A lysine stands on one of the target's helices, offering a binder both a positive charge and a long hydrocarbon stem. It belongs to an anti-sigma factor antagonist from Cyanobacteriota, and we will compare variants of an 82-residue helical minibinder against it. All structures and binding changes here are computed, not measured in the lab.

Target: MSLSVKVVQPAGILDSTQVNSFRQAVSDALAEQPDVVLIELKDVSFIDSSGLGALVAVLKMTRSRGKKLFVCSANAQIKMLFELTSMDRVFESFESRQAFQEAVLATD

Starting binder: SARSRIRRLYRALRRVLKRLFREDEPEDADELEEASEEALDEIAEEADDSAEFLAYVFIFLLKAGLSAEFILKVRERARREA

The two are predicted to dock like this:
Amino acid sequence: MSLSVKVVQPAGILDSTQVNSFRQAVSDALAEQPDVVLIELKDVSFIDSSGLGALVAVLKMTRSRGKKLFVCSANAQIKMLFELTSMDRVFESFESRQAFQEAVLATD
Amino acid sequence: SARSRIRRLYRALRRVLKRLFREDEPEDADELEEASEEALDEIAEEADDSAEFLAYVFIFLLKAGLSAEFILKVRERARREA
């Protein structure tokens, strides 16, 4: 009885040029019917306002399917943006993929 | 209810933004006020709860080019007035 997880790992700068491909990647992940989607931000150096909006959009997409979405590995600049915009109250986030696994998957 | 909390924040933010645009951004105050009222109307319809509503509002302010200092003022004053 374990949760199935699909990881979506964007890279570089999440801005208006990447929003559509990012939303498609999450949609493709959800089509495989996981229990959880994890957005791994380890390789993302910056997110602008369009990218922040896309994060909220994919959260709503995931919730509309009855699934859960988590975020991990945001760098210091991204964490500051999350705090500034109160995104930290919208998302459950973890310091790393390992922290996510320990908090969410370890109790099965 | 989530809708009533959103409506309360909406009212507070309209008032707070109107004041702060005039105090801190007087050059563009009328244009910023009009844009923010339109954005707040759309966000209030889209948001599912108060946390999401506030995130959209602050994302809008960031997109509009407003400073972190301005956004923090909005956040503090809206909390006091809501």
């Amino acid at each position: 009885m374990s949760l199935s997880v699909k990881v979506v790992q964007p890279a570089g700068i999440l801005d208006s040029t990447q929003v559509n491909s990012f939303r498609q990647a999450v949609s493709d992940a959800l089509a495989e019917q996981p229990d959880v989607v994890l957005i791994e931000l380890k390789d993302v150096s910056f997110i602008d306002s369009s990218g922040l909006g896309a994060l909220v959009a994919v959260l709503k997409m995931t919730r509309s399917r009855g699934k859960k979405l988590f975020v991990c590995s945001a760098n210091a600049q991204i964490k500051m943006l999350f705090e500034l915009t109160s995104m930290d109250r919208v998302f459950e986030s973890f310091e790393s993929r390992q922290a996510f696994q320990e908090a969410v998957l370890a109790t099965d | 209810s989530a809708r009533s909390r959103i409506r309360r924040l909406y009212r507070a933010l309209r008032r707070v933004l109107k004041r702060l645009f005039r105090e801190d951004e007087p050059e563009d105050a009328d244009e910023l006020e009009e844009a923010s009222e339109e954005a707040l109307d759309e966000i209030a319809e889209e948001a599912d709860d108060s946390a999401e509503f506030l995130a959209y509002v602050f994302i809008f302010l960031l997109k509009a080019g407003l400073s972190a200092e301005f956004i923090l003022k909005v956040r503090e004053r809206a909390r006091r007035e809501a």

That lysine is Lys60. The binder meets the site mainly through helices 3 and 4. Each design alters the incumbent, the best binder so far, which at first is the starting sequence.

## Design 1: E52D/I71E

Problem: Binder Glu52, in helix 3, lies against target Lys60 and forms a salt bridge with it. Ile71, in helix 4, touches target Leu84. Imagine E52D/I71E: how would its affinity compare?

Solution: Predicted affinity is far lower, and no reliable pose emerges. Shortening the acid and putting charge beside a leucine could both contribute.

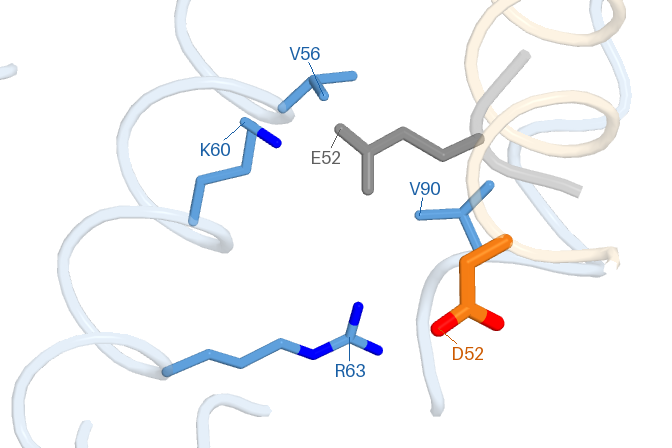
E52D laid onto the incumbent's pose, with the old side chain gray, the new one orange, and target Val56, Lys60, Arg63 and Val90 blue. Throughout, dashed lines are the polar contacts of just the one model drawn; the description keeps to bonds found in a majority of the models.

## Design 2: E52D/L72V

Problem: Binder Glu52 pairs with target Lys60, while Leu72, in helix 4, rests on target Leu84. What does E52D/L72V do to affinity?

Solution: It sharply lowers predicted affinity. Asp52 keeps the salt bridge but loses the packing, and Val72 only grazes Leu84. Lost reach at either position may be responsible.

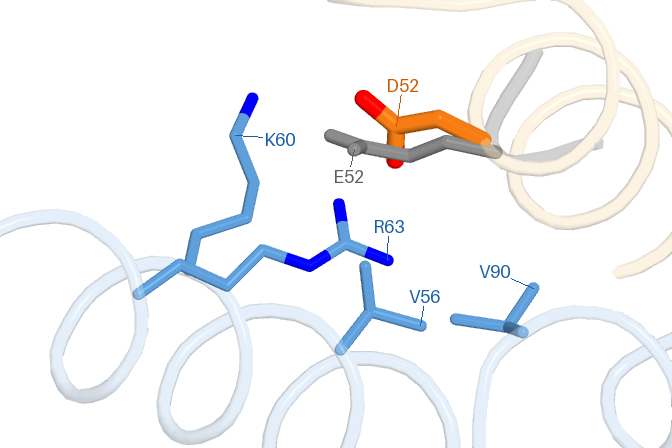
E52D beside target Lys60 and Arg63.

## Design 3: I59V/R75N

Problem: Binder Ile59, in helix 3, nestles against target Ser49, Leu52 and Thr85. Arg75, in helix 4, hydrogen-bonds to the backbone of target Glu83. Is I59V/R75N harmful or helpful?

Solution: Very harmful, the prediction says. The binder's placement becomes uncertain, and we cannot divide the blame between the two shorter side chains.

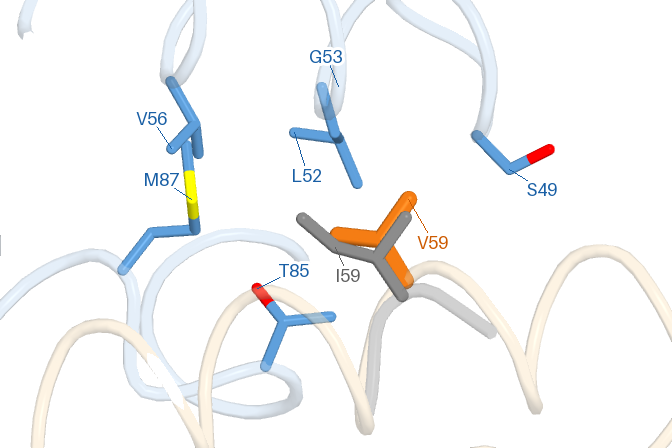
I59V laid onto the incumbent's pose, near target Ser49, Leu52 and Thr85.

## Design 4: E52Q

Problem: E52Q turns the binder's acid facing target Lys60 into an amide. Is that bad news for binding?

Solution: Yes, predicted binding is far worse, with no dependable pose. Glutamine is about the size of glutamate, so the negative charge probably matters.

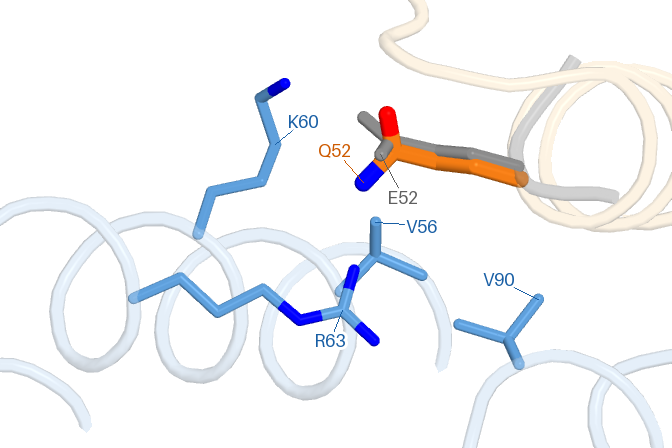
E52Q laid onto the incumbent's pose, near target Lys60 and Arg63.

## Design 5: R75Y

Problem: Binder Arg75 donates a hydrogen bond to the target backbone at Glu83. What is the net effect of R75Y?

Solution: A large loss in computed binding, with no convincing complex. A rigid phenol presumably cannot reach the carbonyl as flexible arginine does.

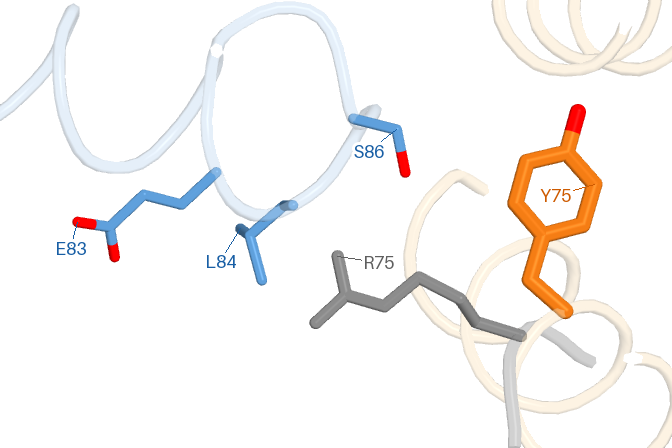
R75Y with target Glu83, Leu84 and Ser86.

## Design 6: E52Q/A68L

Problem: Binder Glu52 pairs with target Lys60, and Ala68, in helix 4, touches target Leu84. Picture E52Q/A68L: how would it compare with the incumbent?

Solution: Its expected affinity is far lower, and its pose is unresolved. E52Q does that alone, so we learn little about leucine at 68.

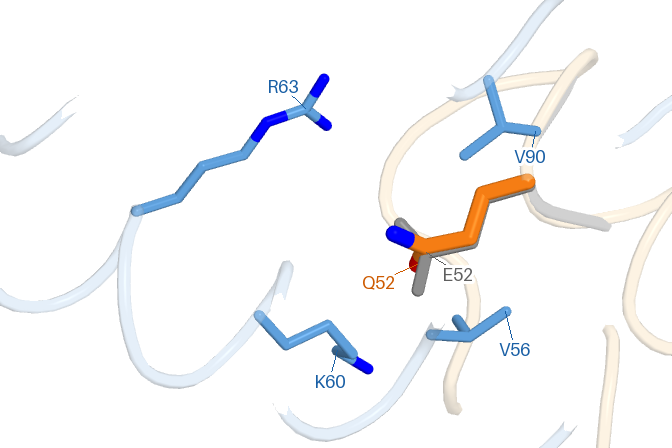
E52Q with target Val56, Lys60 and Arg63.

## Design 7: F58A/R75L

Problem: Binder Phe58, in helix 3, covers target Thr85 and Ser86, while Arg75 bonds to target Glu83. What does F58A/R75L do to affinity?

Solution: Modelled affinity falls steeply. Ala58 retains only Thr85, and Leu75, whose side chain cannot hydrogen-bond, just brushes target Leu84 and Ser86. Binder Arg79 also nears the like-charged target Arg89. Either substitution could be costly.

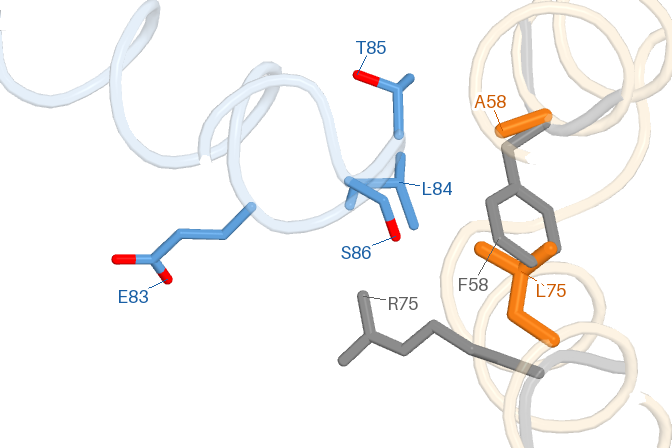
F58A/R75L with target Glu83, Leu84, Thr85 and Ser86.

## Design 8: L62Y

Problem: Binder Leu62, in helix 3, scarcely reaches target Leu52 and Leu81. Does L62Y harm or help?

Solution: It harms predicted binding. Yet Tyr62 presses against both leucines and target Ser49, and binder Asp49 gains a salt bridge to target Arg63, although binder Ala51 leaves target Arg89. The contacts do not readily explain the loss; burying a hydroxyl may carry a cost.

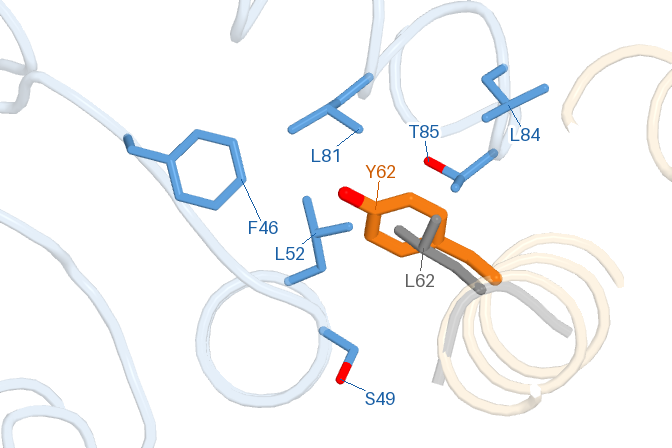
L62Y among target Ser49, Leu52 and Leu81.

## Design 9: A51D/Y56M

Problem: In binder helix 3, Ala51 touches target Arg89 and Tyr56 lies on target Val56. May I ask whether A51D/Y56M is bad news?

Solution: No, predicted binding improves, and this design becomes the incumbent. Both new residues keep the same partners. Aspartate may suit the nearby positive charge, though no salt bridge appears, and flexible methionine may fit the valine better. Neither can be credited alone.

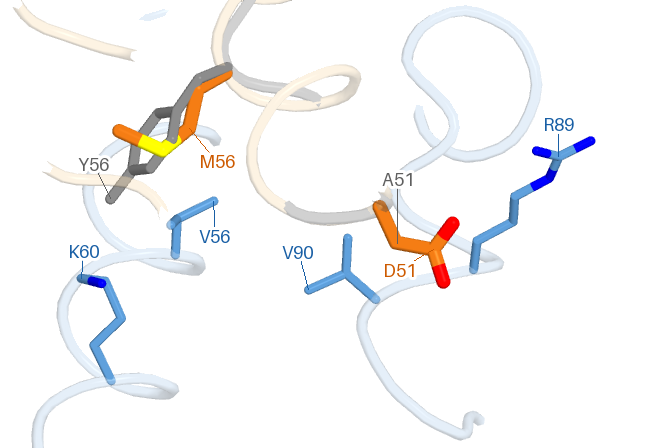
A51D/Y56M with target Val56 and Arg89.

## Design 10: D48P/M56A

Problem: Asp48, in a binder loop, forms a salt bridge with target Lys60, and Met56 covers target Val56. What is the net effect of D48P/M56A?

Solution: A large predicted loss. Neither new residue holds a steady contact, and binder Glu46 and Glu52 also let go of Lys60. Together the substitutions seem to dismantle the network around the lysine.

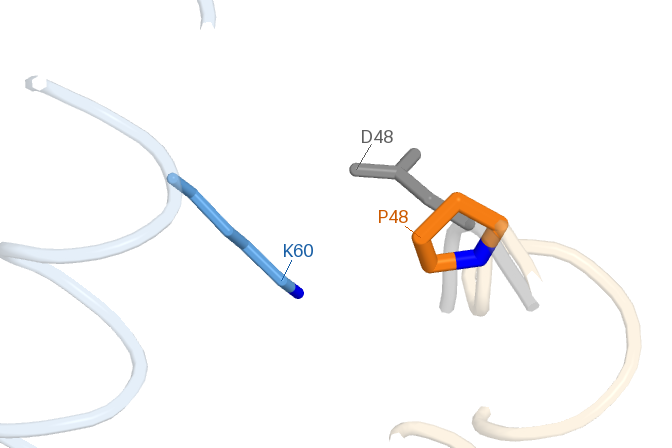
D48P beside target Lys60.

## Design 11: L72M

Problem: Binder Leu72 leans on target Leu84. If only L72M separates a design from the incumbent, how do their affinities compare?

Solution: They are predicted to be comparable, so leucine stays. Met72 only skims Leu84, which suggests that close packing here is not essential.

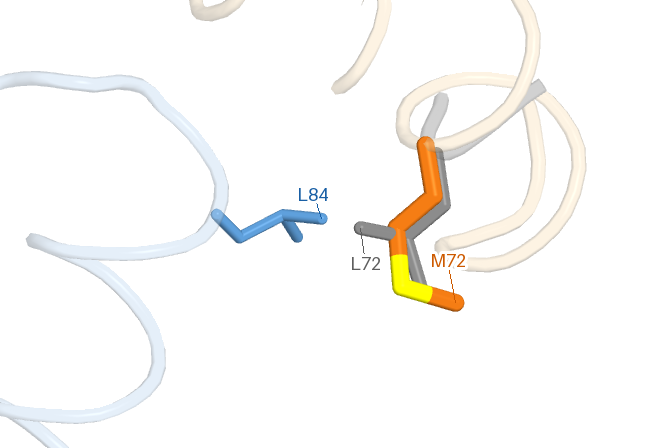
L72M beside target Leu84.

## Design 12: E52D/M56V

Problem: Binder Glu52 holds target Lys60, and Met56 meets target Val56. What does E52D/M56V do to affinity?

Solution: It greatly lowers computed affinity and leaves no trustworthy pose. Shortening side chains on successive helical turns may remove too much reach.

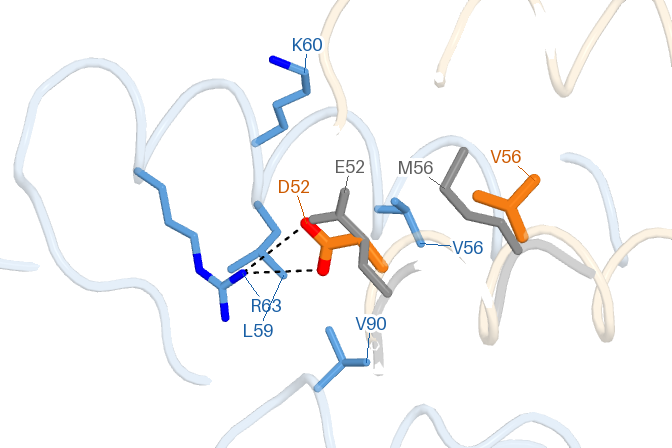
E52D/M56V with target Val56, Lys60 and Arg63.

## Design 13: D51N

Problem: Binder Asp51 lies against target Arg89. Is removing its charge with D51N harmful or helpful?

Solution: Neither, by prediction, and the incumbent stands. Asn51 still touches Arg89, so the charge appears dispensable.

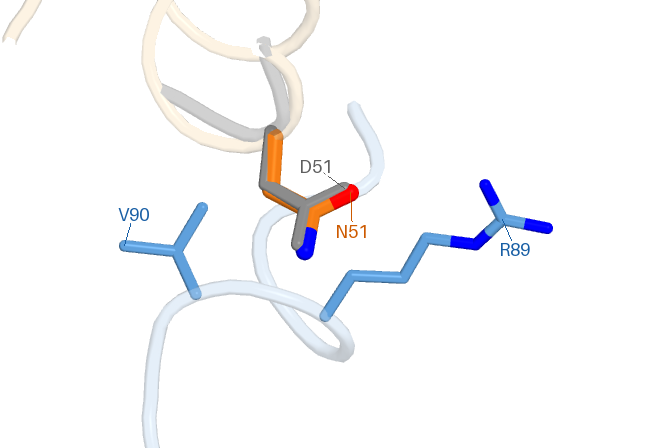
D51N with target Arg89 and Val90.

## Design 14: I71V

Problem: Binder Ile71 contacts target Leu84. Is trimming one carbon with I71V bad news?

Solution: It is neither good nor bad for predicted binding, and isoleucine stays. Val71 still reaches Leu84, as binder Leu62 now does, while binder Ile59 loses target Thr85. A smaller hydrophobic residue seems sufficient.

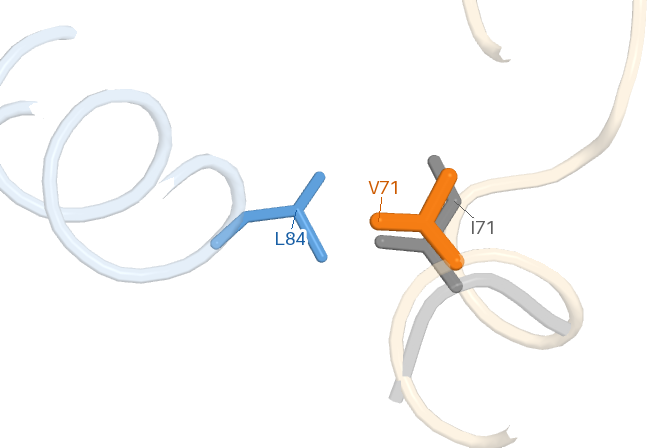
I71V beside target Leu84.

## Design 15: D51N/I59Y

Problem: Binder Asp51 touches target Arg89, and Ile59 fits among target Ser49, Leu52 and Thr85. What is the net effect of D51N/I59Y?

Solution: A heavy loss in modelled binding, without a credible pose. Since D51N alone is neutral, I59Y is the likely cause, perhaps because its ring is too bulky.

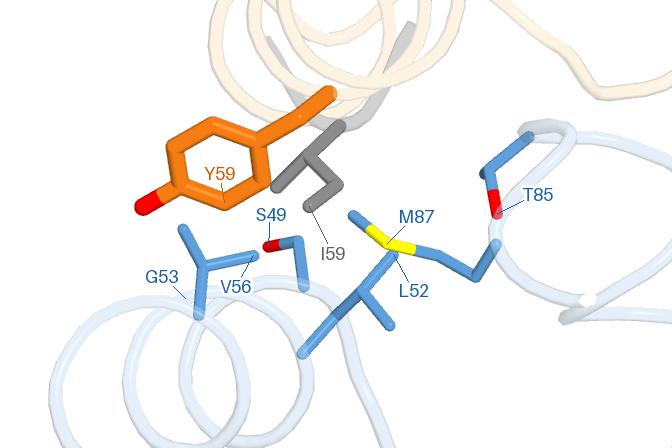
I59Y among target Ser49, Leu52, Gly53 and Thr85.

## Design 16: D51H

Problem: Return to binder Asp51, resting on target Arg89. How would affinity compare with D51H?

Solution: Expected affinity is roughly unchanged, so aspartate remains. His51 keeps the Arg89 contact, though binder Ile59 slips off target Thr85. Position 51 seems to accept quite different shapes.

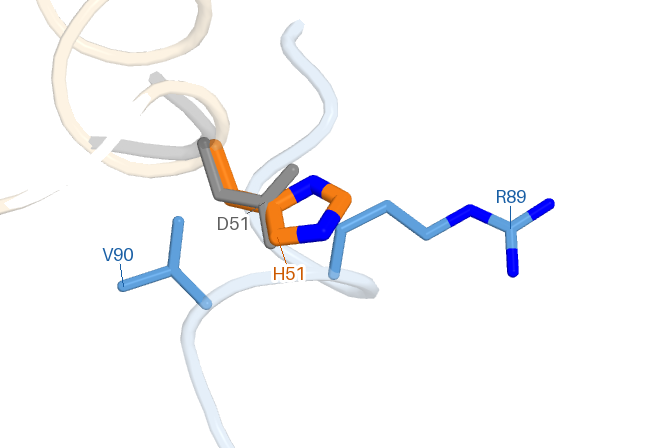
D51H with target Arg89 and Val90.

## Design 17: E52D

Problem: Binder Glu52 both packs against target Lys60 and pairs with its charge. What does E52D alone do?

Solution: It lowers predicted affinity. Asp52 trades Lys60 for a salt bridge with target Arg63, which binder Asp48 also engages. Glutamate's extra carbon probably allows packing and pairing at once. The larger loss in design 12 suggests that M56V adds harm there.

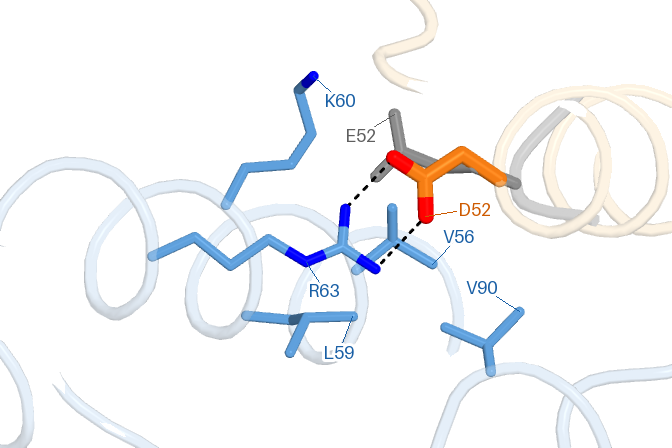
E52D with target Lys60 and Arg63.

## Design 18: R75F

Problem: In the incumbent, Arg75 hydrogen-bonds to the target backbone at both Glu83 and Leu84. Is R75F harmful or helpful?

Solution: Severely harmful to computed binding, with no settled pose. Phenylalanine's ring has no hydrogen-bond donor, which plausibly explains the loss.

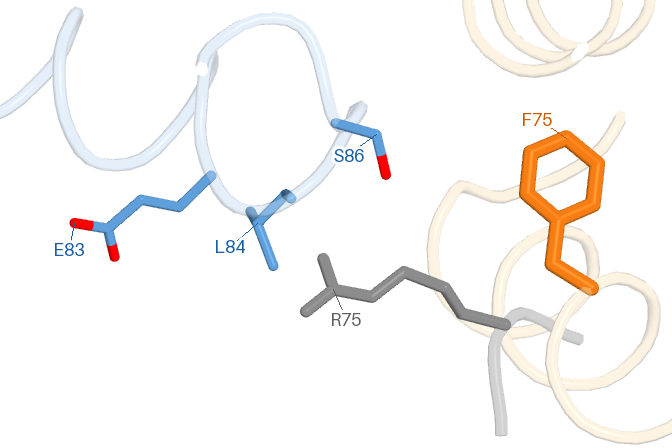
R75F with target Glu83, Leu84 and Ser86.

## Design 19: F58L

Problem: Binder Phe58 lies across target Thr85 and Ser86. Is F58L bad news for binding?

Solution: No, predicted binding improves, and this design becomes the incumbent. Leu58 keeps Thr85, while Ser86 gains packing from binder Leu54 and a hydrogen bond from binder Arg79. Binder Glu52 also reaches target Val56, although Arg75 loses its bond to target Leu84. The smaller side chain may let its neighbours settle closer.

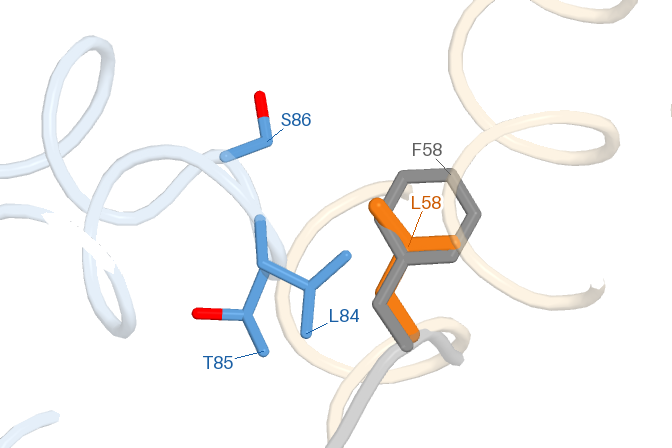
F58L with target Leu84, Thr85 and Ser86.

## What the target wants

The best design carries A51D/Y56M/F58L and is predicted to bind far better than the start, with a confidently modelled interface.

Its sequence: SARSRIRRLYRALRRVLKRLFREDEPEDADELEEASEEALDEIAEEADDSDEFLAMVLIFLLKAGLSAEFILKVRERARREA

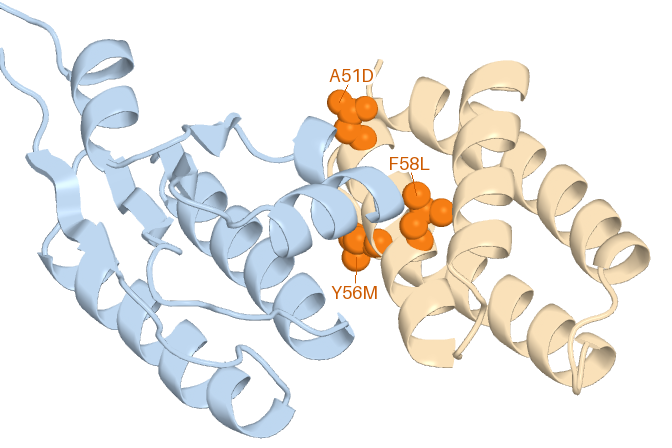
The final complex, with the target pale blue, the binder pale orange, and the A51D/Y56M/F58L side chains as orange spheres.

The predictions favor surrounding target Lys60 with the binder's Glu52 and Asp48 and a backbone hydrogen bond from its Glu46. Position 52 appears to need both glutamate's charge and its length. They also favor arginine at binder position 75, bonded to the target backbone at Glu83.

Between these polar anchors, they favor medium-sized hydrophobic residues on the binder: Met56 on target Val56, Leu58 on target Thr85, and Ile59 among target Ser49, Leu52 and Thr85. Binder Ala68, Ile71 and Leu72 cover target Leu84, with valine tolerated at 71 and methionine at 72. Position 51 accepts aspartate, asparagine or histidine.

To preserve predicted binding, avoid shortening or neutralizing binder Glu52, replacing Arg75 with an aromatic ring, and placing tyrosine at 62 or, probably, at 59.